# Designing a minibinder against an Alteromonas DUF4826 protein

An aspartate in a loop of this Alteromonas DUF4826 family protein meets a tyrosine, a tryptophan and an arginine of the starting binder, an 83-residue miniprotein. All structures and binding effects described here come from computation, not from experiment.

Target sequence: MAEQNRLTEEQTAEWIKLQLQRSNKHLAENGVLFDAVVMEESRYLAPYIALWKIRDNESNYYWVLSGDLPVDFTVIGNAEDARGAMKYFSMSWQMKAENIRAANAVDEEQLKYAALLQNRAESMYTLQNADDLWVQQ

Starting binder: QSSPPPRLYSLTEPKKVYKTTKEAAKELRKESESGELLLSAASSSSDFTEFKRYKKENGGLGKVRDEPWAQLRKAVKEQQKRQ

That aspartate is target Asp68. Around it, the binder's third and fourth helices cover a mixture of charged and hydrophobic side chains, while its N-terminal loop runs along the target strand carrying Tyr44. Each trial makes one replacement in the binder and compares the result with the reference, the best design so far.

## Trial 1: glutamine 71 to asparagine

Gln71, in the fourth helix, only grazes target Gln4. The variant scores level with the reference. The binder shifts and the shorter amide finds no steady partner, suggesting that the original contact matters little.

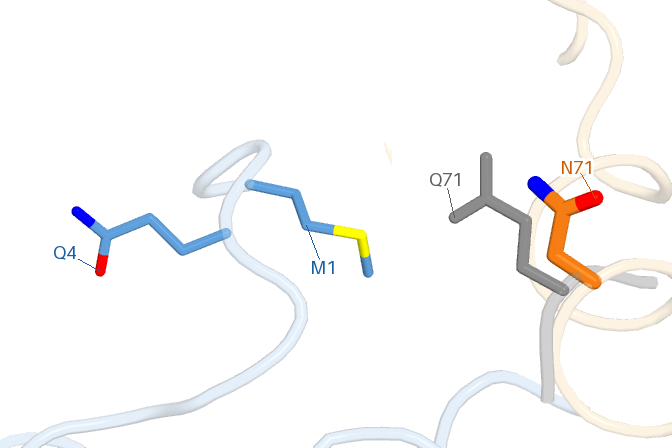
Glutamine 71 (gray) to asparagine (orange), with target Met1 and Gln4 (blue). Only one of the repeated predictions is pictured each time, with dashes for its possible hydrogen bonds; the text goes by what most predictions agree on, which may be fewer bonds.

## Trial 2: serine 3 to tryptophan

Ser3, in the N-terminal loop, has no lasting contact with the target. Predicted binding is essentially unchanged. Although the pose moves, tryptophan also stays unattached, and a large ring presumably offers little without a surface to cover.

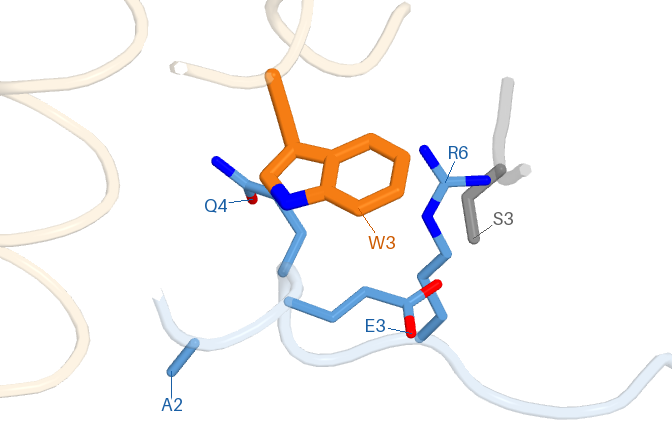
Serine 3 to tryptophan, old binder overlaid on the new pose, with target Ala2, Glu3, Gln4 and Arg6.

## Trial 3: alanine 42 to glycine

Ala42, in the second helix, brushes target Asn30. The replacement brings no predicted gain or loss. In a shifted pose, glycine lies at the fringe of target Lys96, so the missing methyl group seems dispensable.

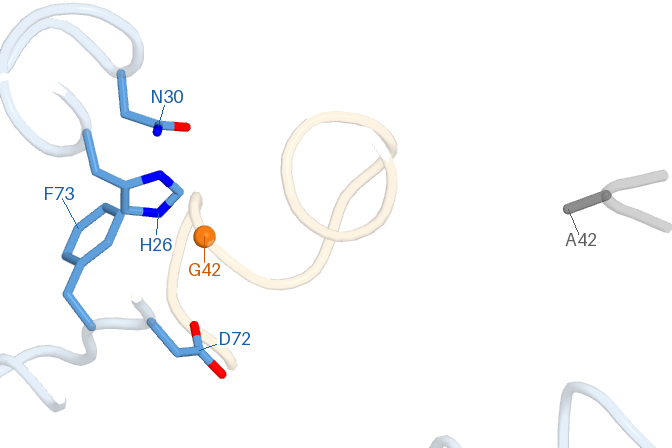
Alanine 42 to glycine, old binder overlaid on the new pose, with target His26, Asn30, Asp72 and Phe73.

## Trial 4: serine 32 to aspartate

Ser32, in the first helix, makes no steady target contact. The aspartate variant scores about even with the reference. The binder settles differently, but the new charge has no partner, which may explain the indifference.

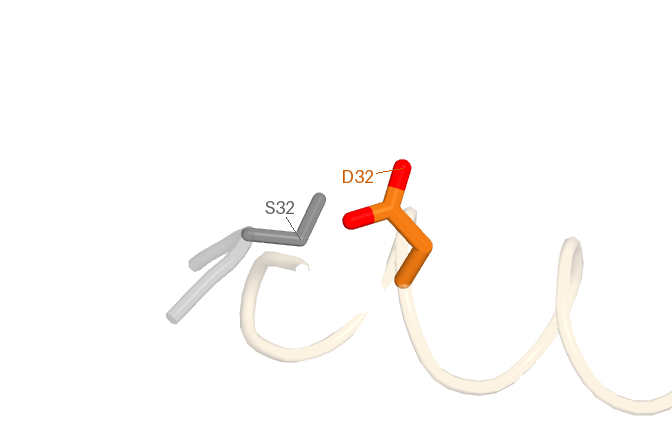
Serine 32 to aspartate, old binder overlaid on the new pose, with no target residue near enough to draw.

## Trial 5: leucine 28 to isoleucine

Leu28, also in the first helix, has no persistent partner on the target. Its isomer is expected to bind about equally well. After a shift in pose, isoleucine just reaches target Met91, probably too lightly to matter.

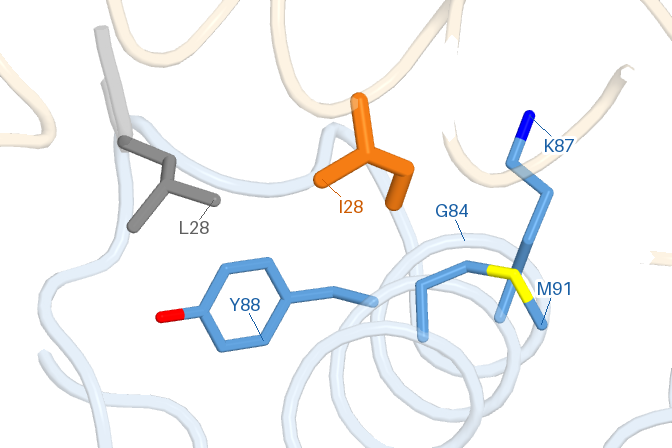
Leucine 28 to isoleucine, old binder overlaid on the new pose, with target Gly84, Lys87, Tyr88 and Met91.

## Trial 6: serine 3 to glutamate

The unattached Ser3 now becomes an acid. The variant scores alongside the reference, even though the pose shifts and glutamate forms a salt bridge with target Arg6. An ion pair between flexible chain ends may barely repay the cost of ordering them.

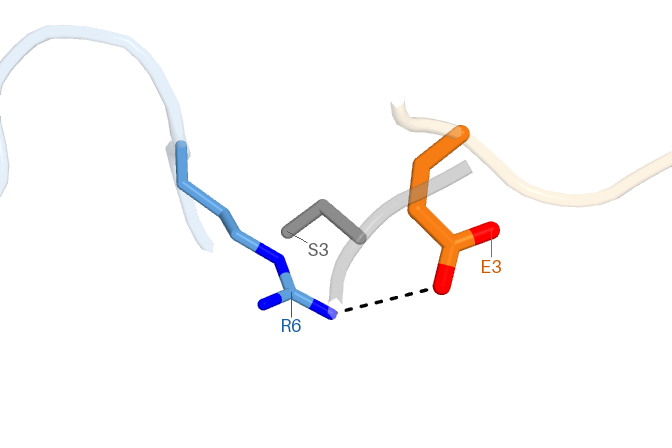
Serine 3 to glutamate, old binder overlaid on the new pose, with target Arg6.

## Trial 7: arginine 53 to tyrosine

Arg53, in the third helix, forms a salt bridge with target Glu29 and rests against the like-charged target Lys25. The result is a large predicted loss. No reliable binding arrangement emerges, so the new contacts are unknown. Losing the charge may be responsible, as may substituting a rigid ring for a flexible chain.

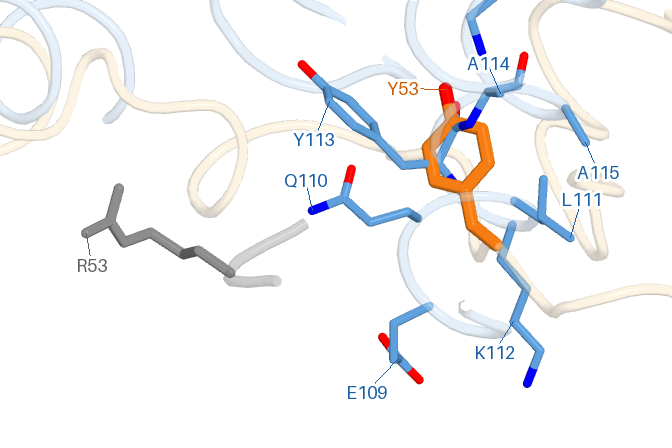
Arginine 53 to tyrosine, variant overlaid on the earlier pose, with target residues including Glu109, Lys112 and Tyr113.

## Trial 8: arginine 65 to serine

Arg65, in the loop before the fourth helix, forms a salt bridge with target Asp68 and a backbone hydrogen bond to target Arg120. The variant is expected to be a stronger binder and becomes the reference.

Serine keeps the backbone bond but gives up the salt bridge. The pose shifts, bringing binder Leu39 against target Met95. Removing a long cation near Arg120 may ease crowding or repulsion, though the contacts do not settle the cause.

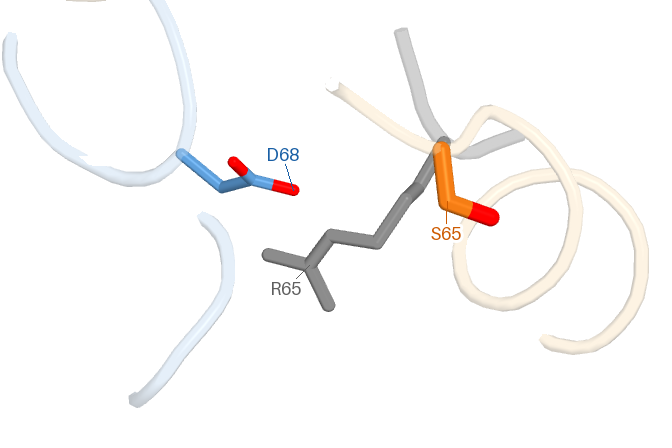
Arginine 65 to serine, with target Asp68.

## Trial 9: arginine 7 to asparagine

In the new reference, loop residue Arg7 only skims target Tyr44, Asp132, Leu133 and Val135. Predicted binding holds steady. The binder moves and asparagine makes no lasting contact, implying that those glancing encounters contribute little.

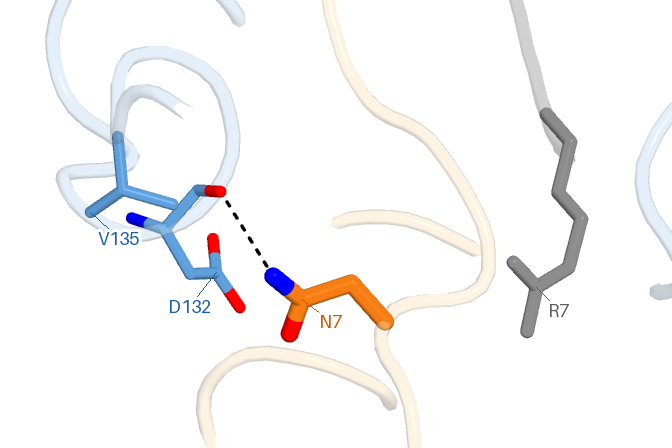
Arginine 7 to asparagine, old binder overlaid on the new pose, with target Asp132 and Val135.

## Trial 10: phenylalanine 51 to tyrosine

Phe51, in the third helix, lies against target Pro70, Lys112, Tyr113 and Leu116. This variant scores above the reference and succeeds it, carrying Ser65 along.

Tyrosine preserves the packing except with Lys112, and its hydroxyl has no evident hydrogen-bond partner. As the pose shifts, binder Leu8 regains contact with target Leu45, and binder Leu11 makes a backbone hydrogen bond with target Met39. The benefit may therefore come from reseating the whole binder.

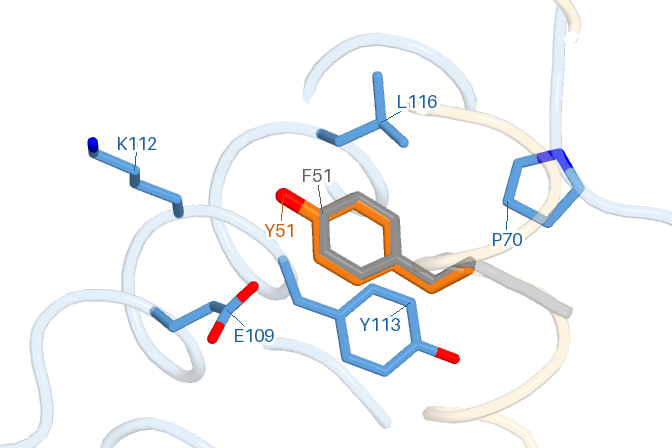
Phenylalanine 51 to tyrosine, with target Pro70, Glu109, Lys112, Tyr113 and Leu116.

## Trial 11: threonine 20 to alanine

Thr20, in the first helix, now rests on target Ala13. The replacement yields a predicted gain, and Ala20 joins Ser65 and Tyr51 in the reference.

Alanine touches both Ala13 and Lys17 of the target. Its small size plausibly lets the helices fit more closely, and it favors helical structure more than β-branched threonine does.

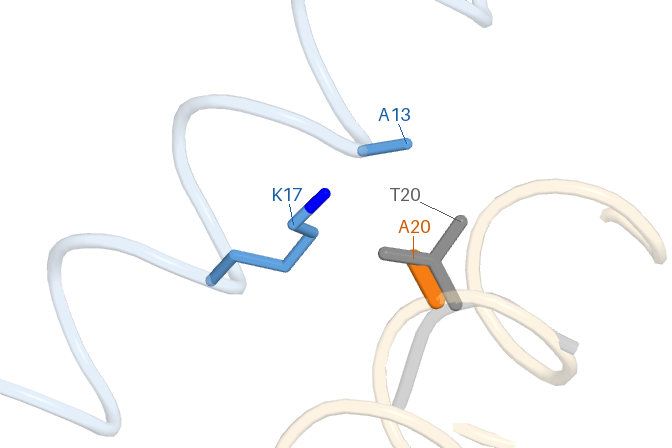
Threonine 20 to alanine, with target Ala13 and Lys17.

## Trial 12: valine 76 to isoleucine

Val76, in the fourth helix, sits against target Thr126 and Leu133. The two designs score about the same. Isoleucine also reaches target Leu127, but binder Gln80 leaves target Ala130 and binder Glu57 loses its salt bridge to target Arg22, perhaps cancelling the benefit.

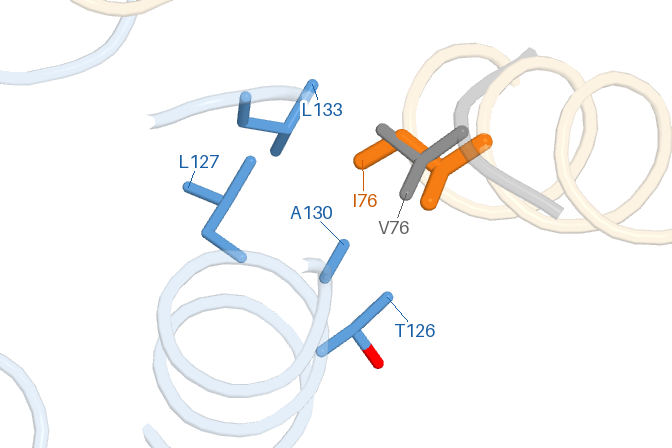
Valine 76 to isoleucine, with target Thr126, Leu127, Ala130 and Leu133.

## Trial 13: valine 76 to tyrosine

The same valine, on target Thr126 and Leu133, now becomes aromatic. The variant is expected to be a weaker binder. Tyrosine covers target Leu127, Ala130 and Leu133 but abandons Thr126. This patch apparently accepts an extra carbon more readily than a bulky ring with a polar tip.

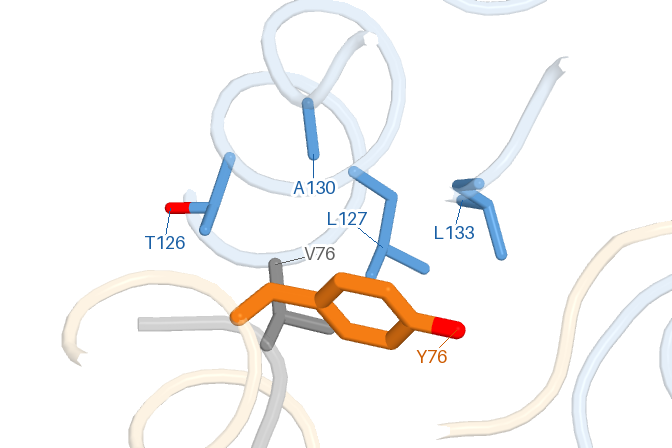
Valine 76 to tyrosine, with target Thr126, Leu127, Ala130 and Leu133.

## Trial 14: serine 44 to glutamine

Ser44, in the loop before the third helix, makes only faint contact with target Glu29. The predicted effect is neutral. Glutamine touches Glu29 just as faintly, so its extra reach seems to go unused.

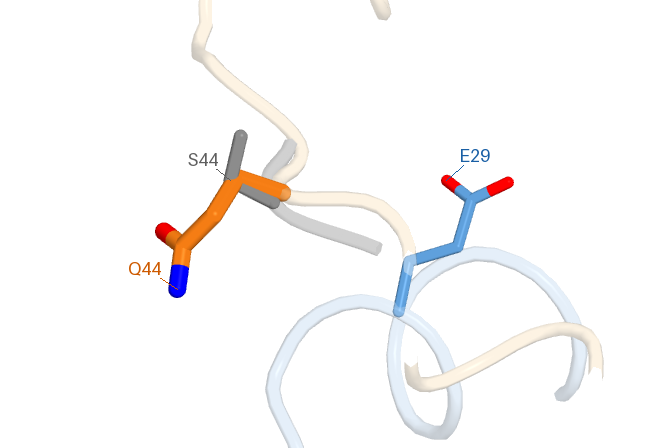
Serine 44 to glutamine, with target Glu29.

## Trial 15: valine 17 to glutamine

Val17, in the first helix, nestles against target Thr12, Ile16 and Tyr44. The variant scores below the reference. Glutamine hydrogen-bonds to the backbone of target Glu9 and Ala13 but no longer covers Ile16 or Tyr44. The new bonds, which must compete with water, probably fail to repay the lost hydrophobic packing.

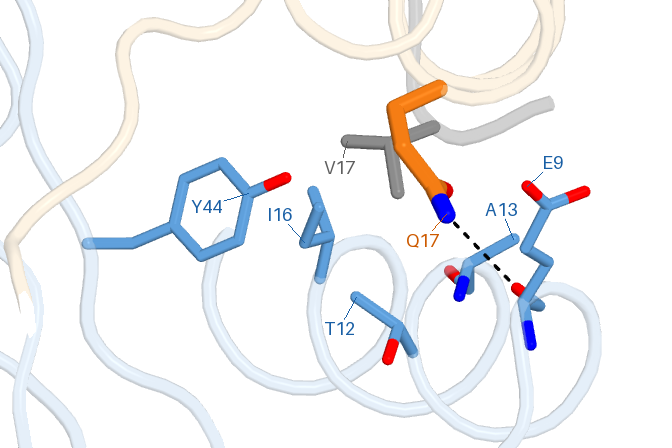
Valine 17 to glutamine, with target Glu9, Thr12, Ala13, Ile16 and Tyr44.

## Trial 16: threonine 12 to valine

Thr12, in the N-terminal loop, lies on target Met39 and Glu40. Exchanging its hydroxyl for a methyl group produces a predicted loss.

Valine instead packs against target Tyr44 and forms a backbone hydrogen bond with it. Binder Pro6 and Arg7 leave target Leu133, and binder Leu8 leaves target Arg43. The loop appears to slip into a less favorable alignment despite the similar side-chain shape.

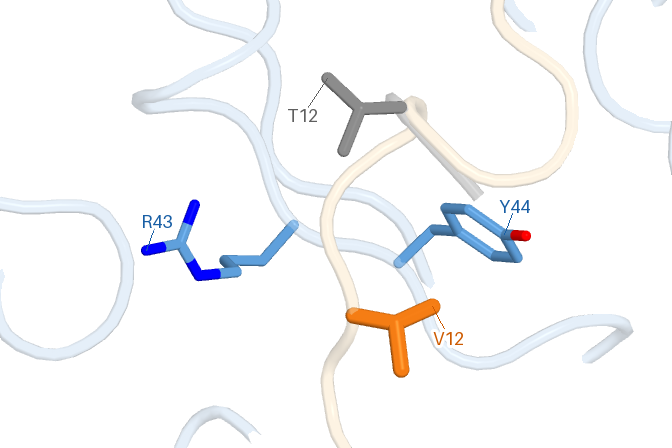
Threonine 12 to valine, old binder overlaid on the new pose, with target Arg43 and Tyr44.

## Trial 17: arginine 73 to leucine

Arg73, in the fourth helix, hydrogen-bonds to target Ser123 and leans on both it and target Thr126. The variant is expected to bind much as the reference does. Leucine keeps that packing and adds target Leu127, which may offset the missing hydrogen bond.

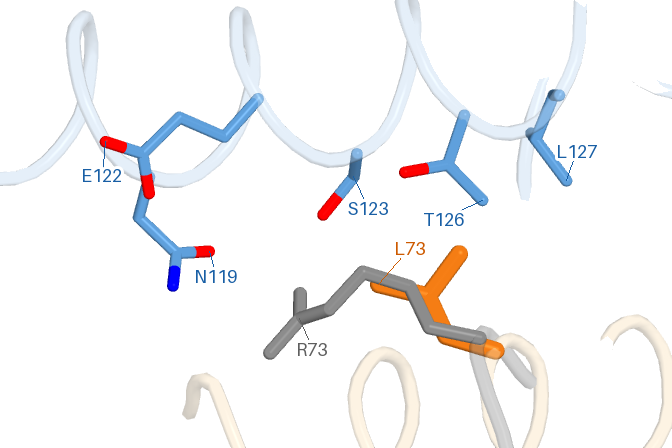
Arginine 73 to leucine, with target Asn119, Glu122, Ser123, Thr126 and Leu127.

## Trial 18: glutamate 50 to alanine

Glu50, in the third helix, packs against target His26, Pro70 and Val71, hydrogen-bonding to His26 and the Val71 backbone. It also lies near the like-charged target Glu29. The variant scores on a par with the reference. Alanine retains only light contact, but relief from charge repulsion may balance the lost bonds.

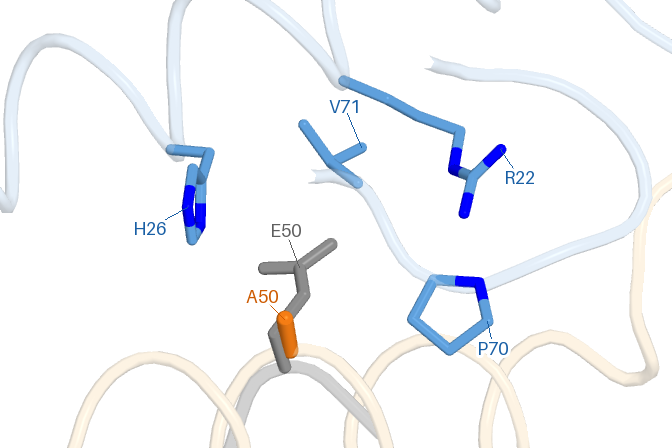
Glutamate 50 to alanine, with target Arg22, His26, Pro70 and Val71.

## The resulting design

The best design is the reference from trial 11, combining arginine 65 to serine, phenylalanine 51 to tyrosine and threonine 20 to alanine. It is expected to be a far stronger binder than the start, and its interface is modelled with confidence.

Final binder: QSSPPPRLYSLTEPKKVYKATKEAAKELRKESESGELLLSAASSSSDFTEYKRYKKENGGLGKVSDEPWAQLRKAVKEQQKRQ

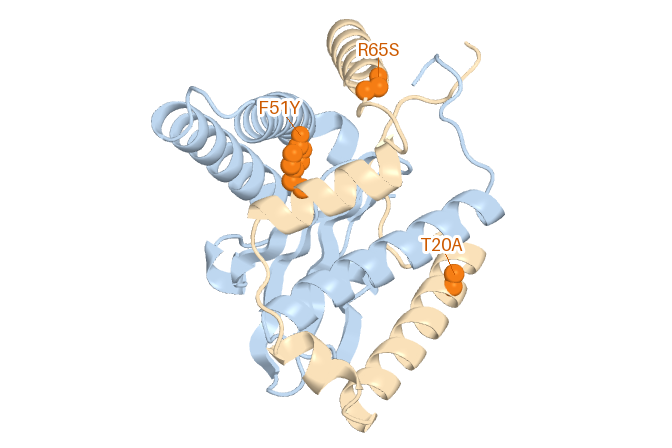
The final complex, with the target pale blue, the binder pale orange and the replaced side chains as orange spheres.

## What the target wants from a binder

The predictions favor an aromatic core, with binder Tyr51 over target Pro70, Tyr113 and Leu116. Binder Tyr54 and Trp69 hydrogen-bond to target Asp68, and binder Phe48 covers target Tyr113. Hydrophobic binder Leu8, Leu11 and Leu72 also pack across the target's strands. Apart from position 51, these roles rest on modelled contacts alone.

Around this core, the predictions favor binder Arg53 opposite target Glu29, serine over arginine at 65, and a small alanine at 20. The binder does best with compact hydrophobic residues at 17 and 76, and with threonine at 12, where the loop meets target Met39 and Glu40.

The replacements to avoid are tyrosine at 53 or 76, glutamine at 17 and valine at 12. Binder positions 3, 50 and 73 tolerate those tried, showing that an individual salt bridge or hydrogen bond need not decide predicted binding.